Student: The target is a DUF1499 domain-containing protein from Jeotgalibacillus: MNLSDRLQNGKLLPLEDKPNNVSTQTDDTKKKLDPLPYRGSKEDSKKRLKSILESMDKVVIKNENDSMIYAIETSSFFKFKDDIDFLFSDEEQVIHFRSASRVGHSDLGVNKKRMETIRRLYMEEM

The starting design is a 77-residue minibinder: SLLKKLYVILYSVVYKNLGPEKAEIVEELYKKYGKFDIIAFAQKVEEEFKDADPEVQKEMVEKAKKVLEEYEKEKAQ

Computed backbone of the complex, before any changes:
Amino acid sequence: MNLSDRLQNGKLLPLEDKPNNVSTQTDDTKKKLDPLPYRGSKEDSKKRLKSILESMDKVVIKNENDSMIYAIETSSFFKFKDDIDFLFSDEEQVIHFRSASRVGHSDLGVNKKRMETIRRLYMEEM
Amino acid sequence: SLLKKLYVILYSVVYKNLGPEKAEIVEELYKKYGKFDIIAFAQKVEEEFKDADPEVQKEMVEKAKKVLEEYEKEKAQ
Repeated sequence: MNLSDRLQNGKLLPLEDKPNNVSTQTDDTKKKLDPLPYRGSKEDSKKRLKSILESMDKVVIKNENDSMIYAIETSSFFKFKDDIDFLFSDEEQVIHFRSASRVGHSDLGVNKKRMETIRRLYMEEM
Repeated sequence: SLLKKLYVILYSVVYKNLGPEKAEIVEELYKKYGKFDIIAFAQKVEEEFKDADPEVQKEMVEKAKKVLEEYEKEKAQ
């Protein structure tokens, strides 16, 4: 997967007109979330985020570069996939993200809950 | 509909392998989550039977494969 395909005009891909995706970079206020602040340098923040993603049972980091991480969460046995994108912005000193199911219409809040779990772990002191 | 086809498949696999009481749970999930969409229903069945015998899980996947593939093709258009 080429990471440049995960961007549009230097930002994470826009959301689809479905409730099963959330992003920090969207005009849709119902699906918009706050980005994660840097915790130290970009490198420190990236290392912290990768550690959290690696601790999540069904999440696999598929690709990364200096400013991006792309991961996939795959469900237990039907193997439904959710795409999870992170974009590090030195200008804003934040990590933008997008979490989106590949199929279906309603995710019953799964993408939002996933990002809330990541935020909680990322913001923990310990 | 593809939703009803998936429901009949998953209900039948569970009934055969795990008995009628477990199959009633599939029916309850269909009634509750099928109104949202087919994937929401499938995910709830997956959550409910995540600890079931791997061979039962495999049969669910195999028998549902064509229905889920057809759903994905319809949504990709």

Where do the two meet?

Tutor: Mostly at two target loops. One runs from S75 to F80 and carries three phenylalanines, F77, F78 and F80. The other runs from V103 to L108. Target D82 and S101 lie on strands nearby. The binder faces them mainly with helices 3 and 4 and the loop before helix 3. All the structures and outcomes we discuss are computer predictions, not laboratory measurements.

Student: Take the starting design as the reference, meaning the best so far. What does D37→N do?

Tutor: It is predicted to destabilize the complex severely. Binder D37, in the loop before helix 3, rests against target G104 and H105 and hydrogen-bonds to the backbone of H105 and S106. Asparagine is nearly the same size but neutral, and the mutant has no reliable docked position. I infer that this stretch of backbone favors a charged acceptor.

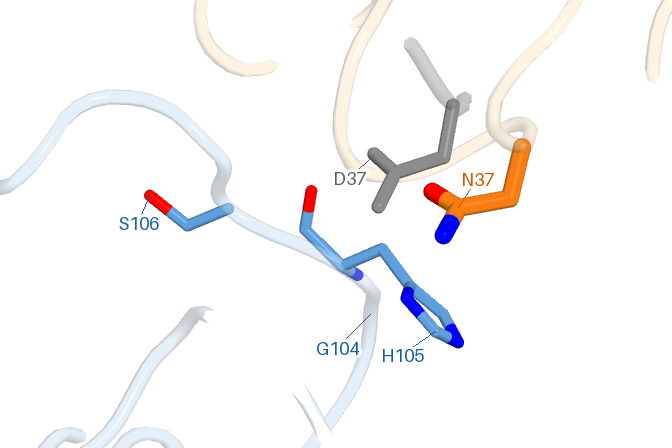
D37→N beside target G104, H105 and S106, with the old side chain gray, the new one orange and the target's residues blue. Each close-up shows one of several predicted models, with close polar atoms joined by dashes; the text follows the consensus of the predictions, so the two can differ.

Student: What about Q43→K?

Tutor: It is predicted to be tolerated, with no real change. Binder Q43, on helix 3, lies against target F80. Lysine keeps that contact and adds a salt bridge to target D82, perhaps gaining little because both charged groups must give up some water to pair. The reference stays.

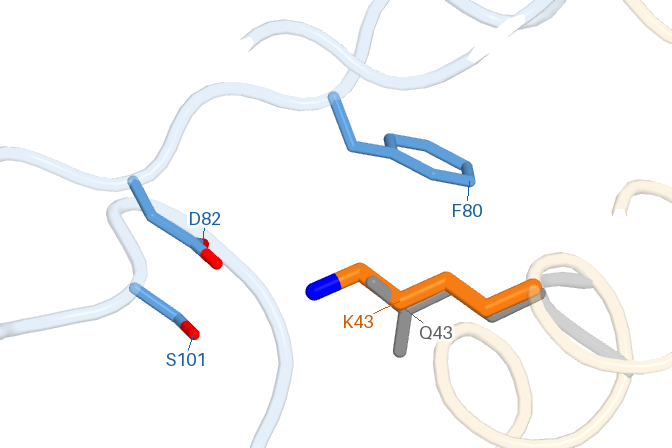
Q43→K with target F80, D82 and S101.

Student: And E46→G?

Tutor: That mutant scores far below the reference. Binder E46, on helix 3, nestles against target S75 through F78, hydrogen-bonding to S75 and to the backbone of S76, F77 and F78. A carboxylate is well suited to gathering several backbone NH groups in a loop. Glycine loses all those bonds and only grazes F77 and F78.

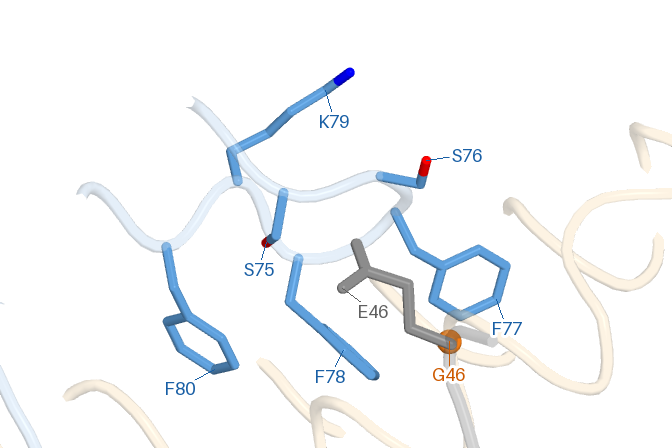
E46→G with the target loop from S75 to F80.

Student: How does I39→K fare?

Tutor: It comes out behind in the prediction. Binder I39, on helix 3, touches both target loops, at F80, V103 and G104. Lysine keeps those contacts, forms a salt bridge with D82, and hydrogen-bonds to S101 and the V103 backbone. Binder Y71 also gains a bond to the target's G104 backbone. So extra bonds need not help: this greasy spot probably suits a branched hydrocarbon better than a charge.

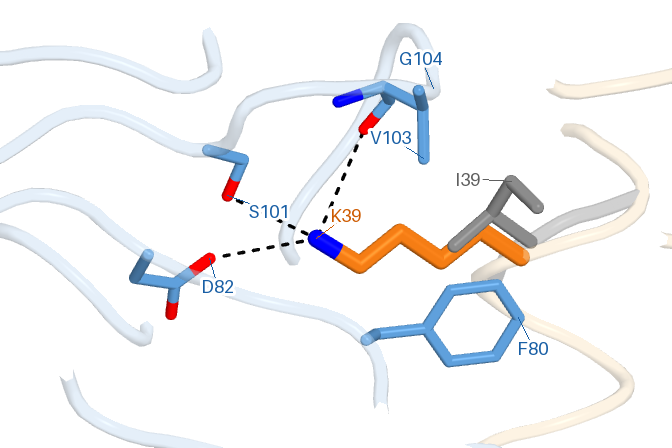
I39→K with target F80, D82, S101, V103 and G104.

Student: What happens with A40→V/Q43→K?

Tutor: The pair is predicted to stabilize the complex. On helix 3, binder A40 touches only target L108, while the larger valine reaches S106 too. K43 again pairs with target D82, and binder D37 stops leaning on target H105. Since Q43→K alone changes little, valine's fuller packing is the likely source of the gain, though it may need the lysine alongside. This mutant becomes the reference.

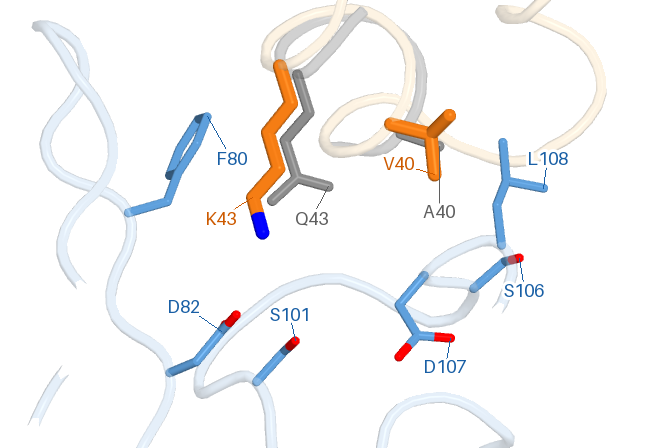
A40→V/Q43→K with target F80, D82, S101 and S106 to L108.

Student: Where does E46→L land?

Tutor: Far behind in the prediction, with no trustworthy placement on the target. Leucine offers bulk, but it cannot accept the hydrogen bonds that glutamate takes from the target's S75 to F78 stretch. Despite the phenylalanines nearby, this spot appears to need a polar partner.

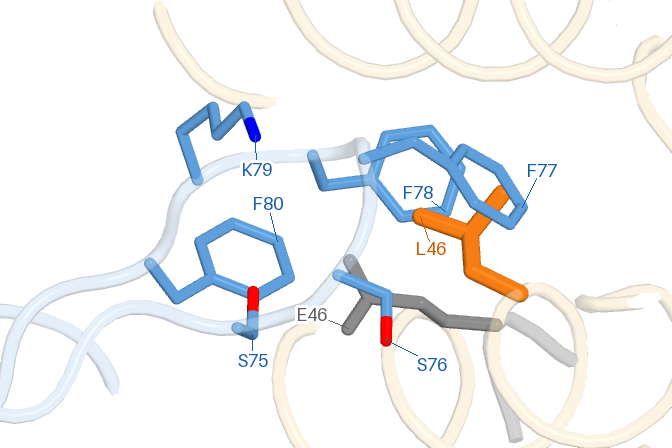
E46→L laid onto the reference's pose, with target S75 to F80.

Student: What does L68→F give?

Tutor: A better predicted binder. Binder L68, on helix 4, sits against target F78 and F80, and phenylalanine keeps the same two partners. The contacts alone don't explain the gain, but a broad aromatic ring plausibly fits those two rings more fully. F68 joins the reference.

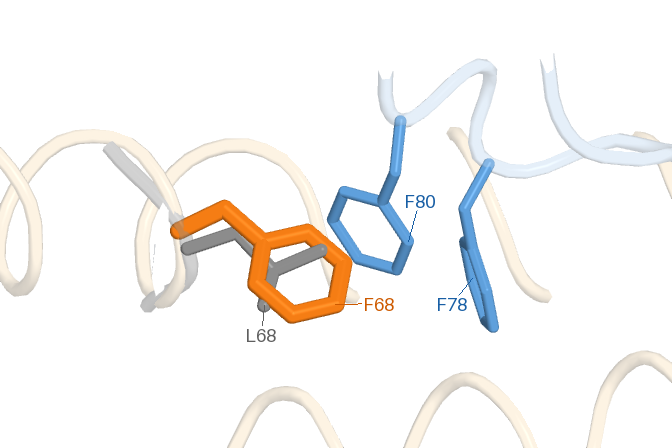
L68→F with target F78 and F80.

Student: And E46→D?

Tutor: It is predicted to be advantageous. Aspartate keeps glutamate's hydrogen bonds to target S75 and the S76 to F78 backbone, and binder F49 now meets target F77. Being one carbon shorter, it may draw the loop closer to helix 3, and it has less flexibility to lose on binding. The reference now carries D46.

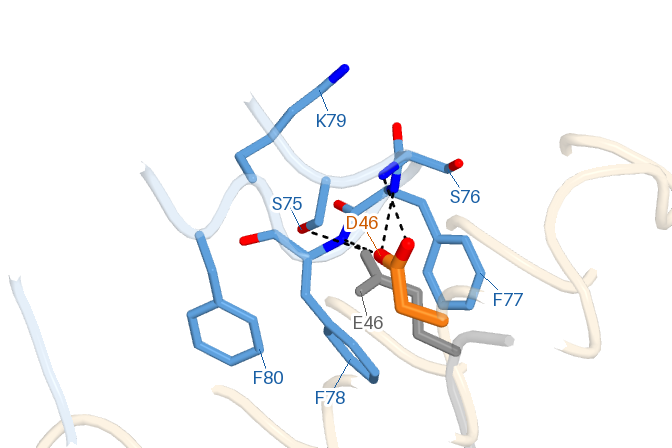
E46→D with target S75 to F80.

Student: From there, what about D46→T?

Tutor: It scores far below the reference. Threonine still touches target F77 and F78 but makes none of aspartate's hydrogen bonds. Binder Y71 picks up a bond to the target's G104 backbone, which doesn't make up the loss. Polarity alone seems insufficient, since one hydroxyl cannot stand in for two charged oxygens.

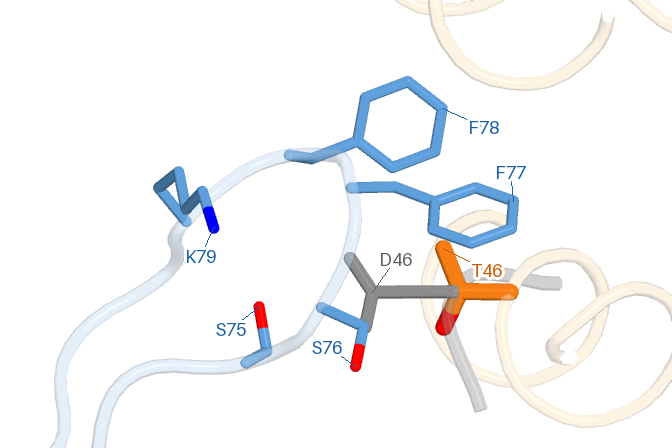
D46→T with target S75 to K79.

Student: How does V40→D/K43→F do?

Tutor: It is predicted to be very damaging. Binder D40 keeps valine's neighbors, target S106 and L108, but puts a charge against the leucine. Binder F43 touches target S75, F80 and V110 while giving up the salt bridge to D82. Binder F36 also loses target L108. Either swap could be responsible, or both.

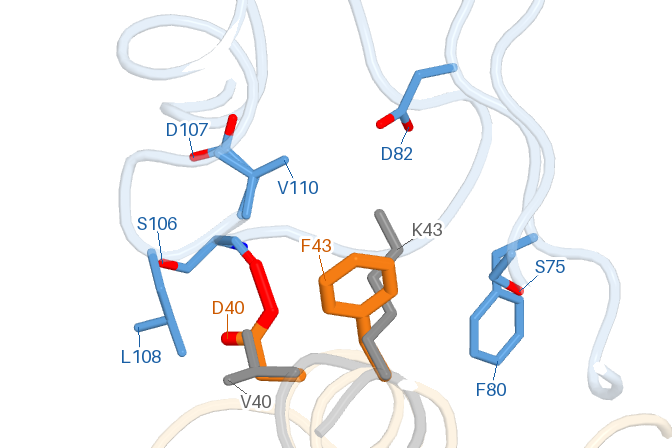
V40→D/K43→F with target S75, F80, D82, S106 to L108 and V110.

Student: What about D46→A?

Tutor: It is a much poorer predicted binder. Alanine suits a helix and still touches target S76, F77 and F78, but its methyl group cannot hydrogen-bond. Binder F49 loses target F77, and a new salt bridge between binder E47 and target K58 doesn't compensate. Again, the carboxylate's bonds look like the missing piece.

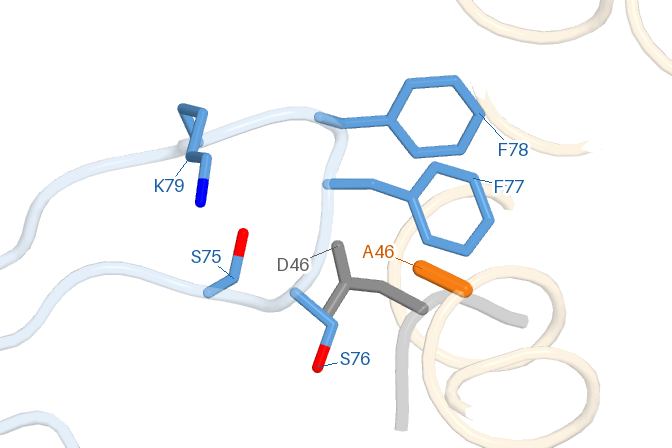
D46→A with target S75 to K79.

Student: And A42→K?

Tutor: It is predicted to destabilize the complex greatly. Binder A42, on helix 3, tucks its methyl group against target F78 and F80. With lysine there, the prediction finds no convincing arrangement of the two proteins. A long, charged side chain probably has neither room nor a partner between those rings.

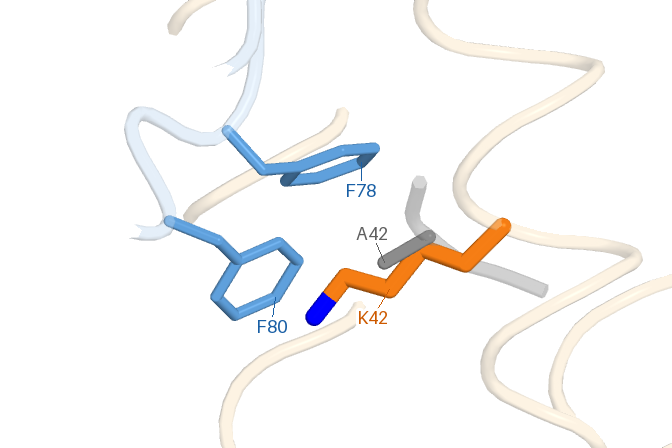
A42→K with target F78 and F80.

Student: What does D46→G do?

Tutor: It comes out far behind in the prediction. Glycine only brushes target S76 to F78, and binder F49 and V61 both lose target F77. Binder K43 finds target S75, and binder E47 bonds to target K58 and S76, without rescuing the mutant. This suggests that D46 also holds the loop where its rings can meet the rest of the binder.

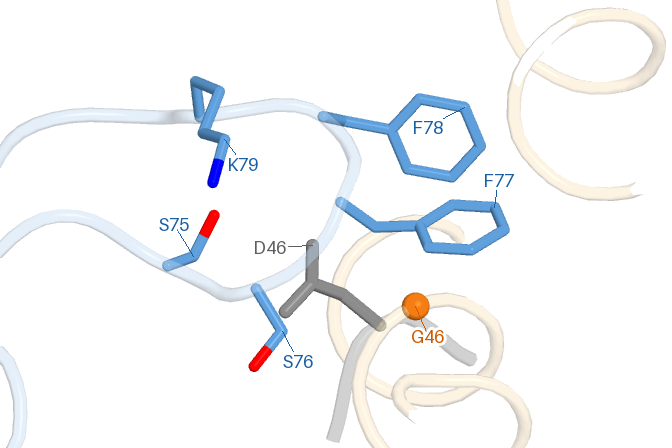
D46→G with target S75 to K79.

Student: How about A42→S?

Tutor: It is predicted to be tolerated, about level with the reference. Serine sits against target F78 and F80 just as alanine does. Set beside lysine, that suggests the position accepts a little polarity if the side chain stays small. The reference keeps A42.

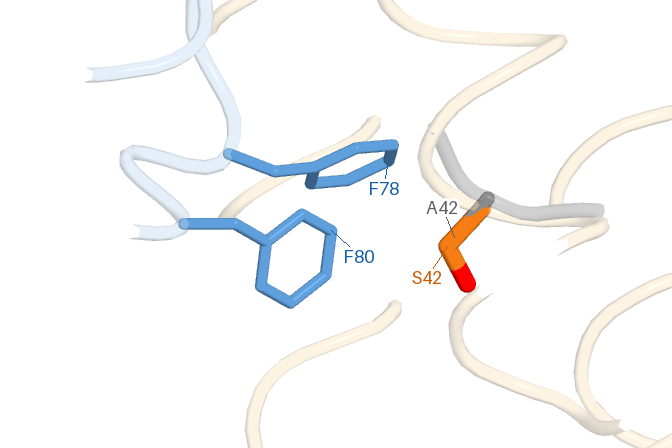
A42→S with target F78 and F80.

Student: What comes of A42→L/V61→R?

Tutor: The mutant scores far below the reference. Binder L42 still touches target F78 and F80, and binder V45 gains F78, but binder F68 loses both rings. On helix 4, binder V61 lies against target F77 and F78, whereas arginine trades that packing for a hydrogen bond to the F77 backbone. Leucine may crowd out F68, and arginine may spoil a nonpolar patch, but their effects can't be separated.

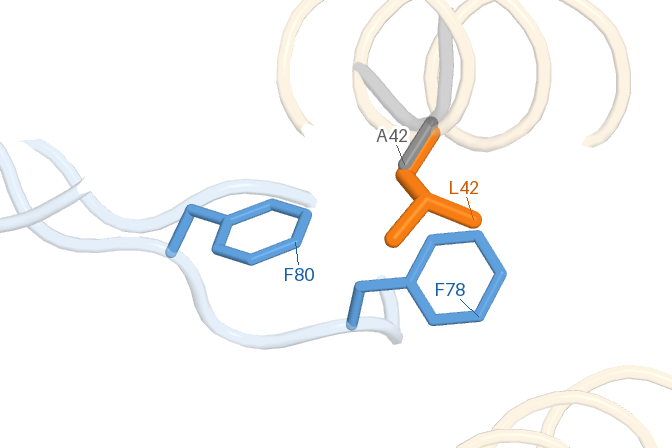
The A42→L swap with target F78 and F80.

Student: And D46→N/E72→D?

Tutor: That is predicted to be highly damaging. Binder N46 hydrogen-bonds to target S76 and the backbone of F77 and F78, but loses the bonds to S75 and the S76 backbone. Binder E72, on helix 4, only skims target V103, and D72 has no lasting contact. Given the other swaps at 46, I suspect the lost charge, though this pair doesn't isolate it.

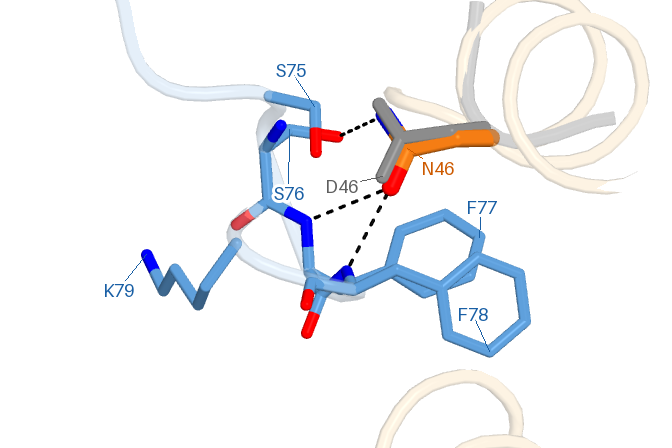
The D46→N swap with target S75 to K79.

Student: What does V45→L do?

Tutor: It scores about the same as the reference. Binder V45, on helix 3, makes only glancing contact with target F77. Leucine brushes F78 as well, while binder L10, on helix 1, loses that ring. The position seems peripheral, and the reference keeps valine.

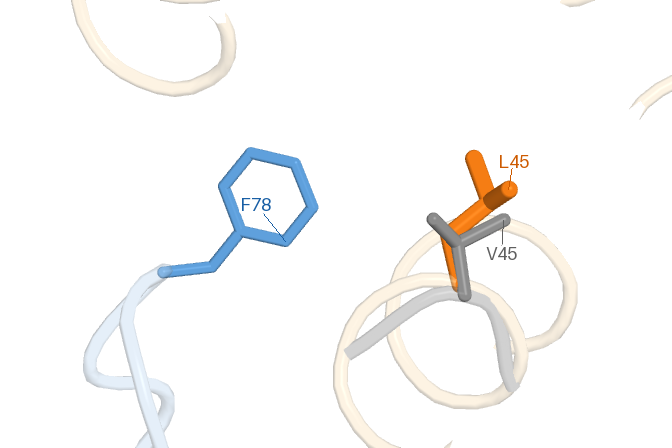
V45→L with target F78.

Student: Which design is best overall?

Tutor: The one carrying A40→V/Q43→K/E46→D/L68→F. It scores far above the starting design, and its interface is predicted with confidence.

Its sequence is: SLLKKLYVILYSVVYKNLGPEKAEIVEELYKKYGKFDIIVFAKKVDEEFKDADPEVQKEMVEKAKKVFEEYEKEKAQ

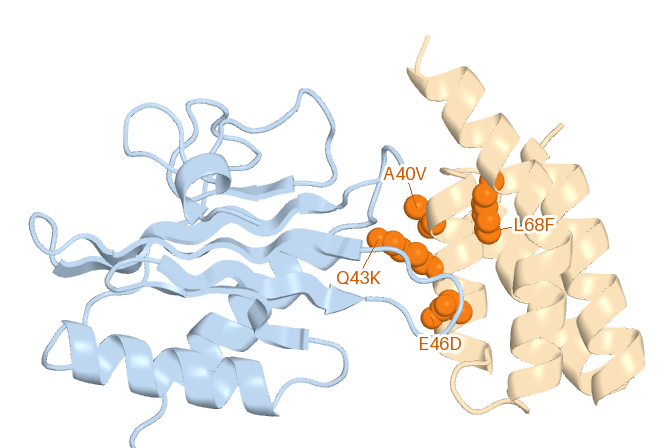
The whole final complex, with the target pale blue, the binder pale orange and the side chains that differ from the start as orange spheres.

Student: So what does this target want from a binder?

Tutor: The predictions favor a carboxylate facing each target loop. At binder position 46, aspartate does better than glutamate at holding the target's S75 to F78 stretch, and every uncharged replacement tried falls far behind. At 37, aspartate bonds to the backbone around target H105, and even asparagine is a poor substitute.

Around those anchors, they favor fitted nonpolar packing. Target F77, F78 and F80 are covered by binder residues including F49, M60, V61 and an aromatic ring at 68, with a small alanine or serine at 42. Binder I39 spans the two loops, and V40 lies against target S106 and L108. Lysine at 43 can pair with target D82, though alone it brings no predicted gain.

They argue against removing either carboxylate or putting lysine at 39 or 42. Charges at 40 and 61 and extra bulk at 42 are also suspect, although that evidence comes from paired swaps. On this target, a new salt bridge or hydrogen bond is no assurance of a better predicted binder.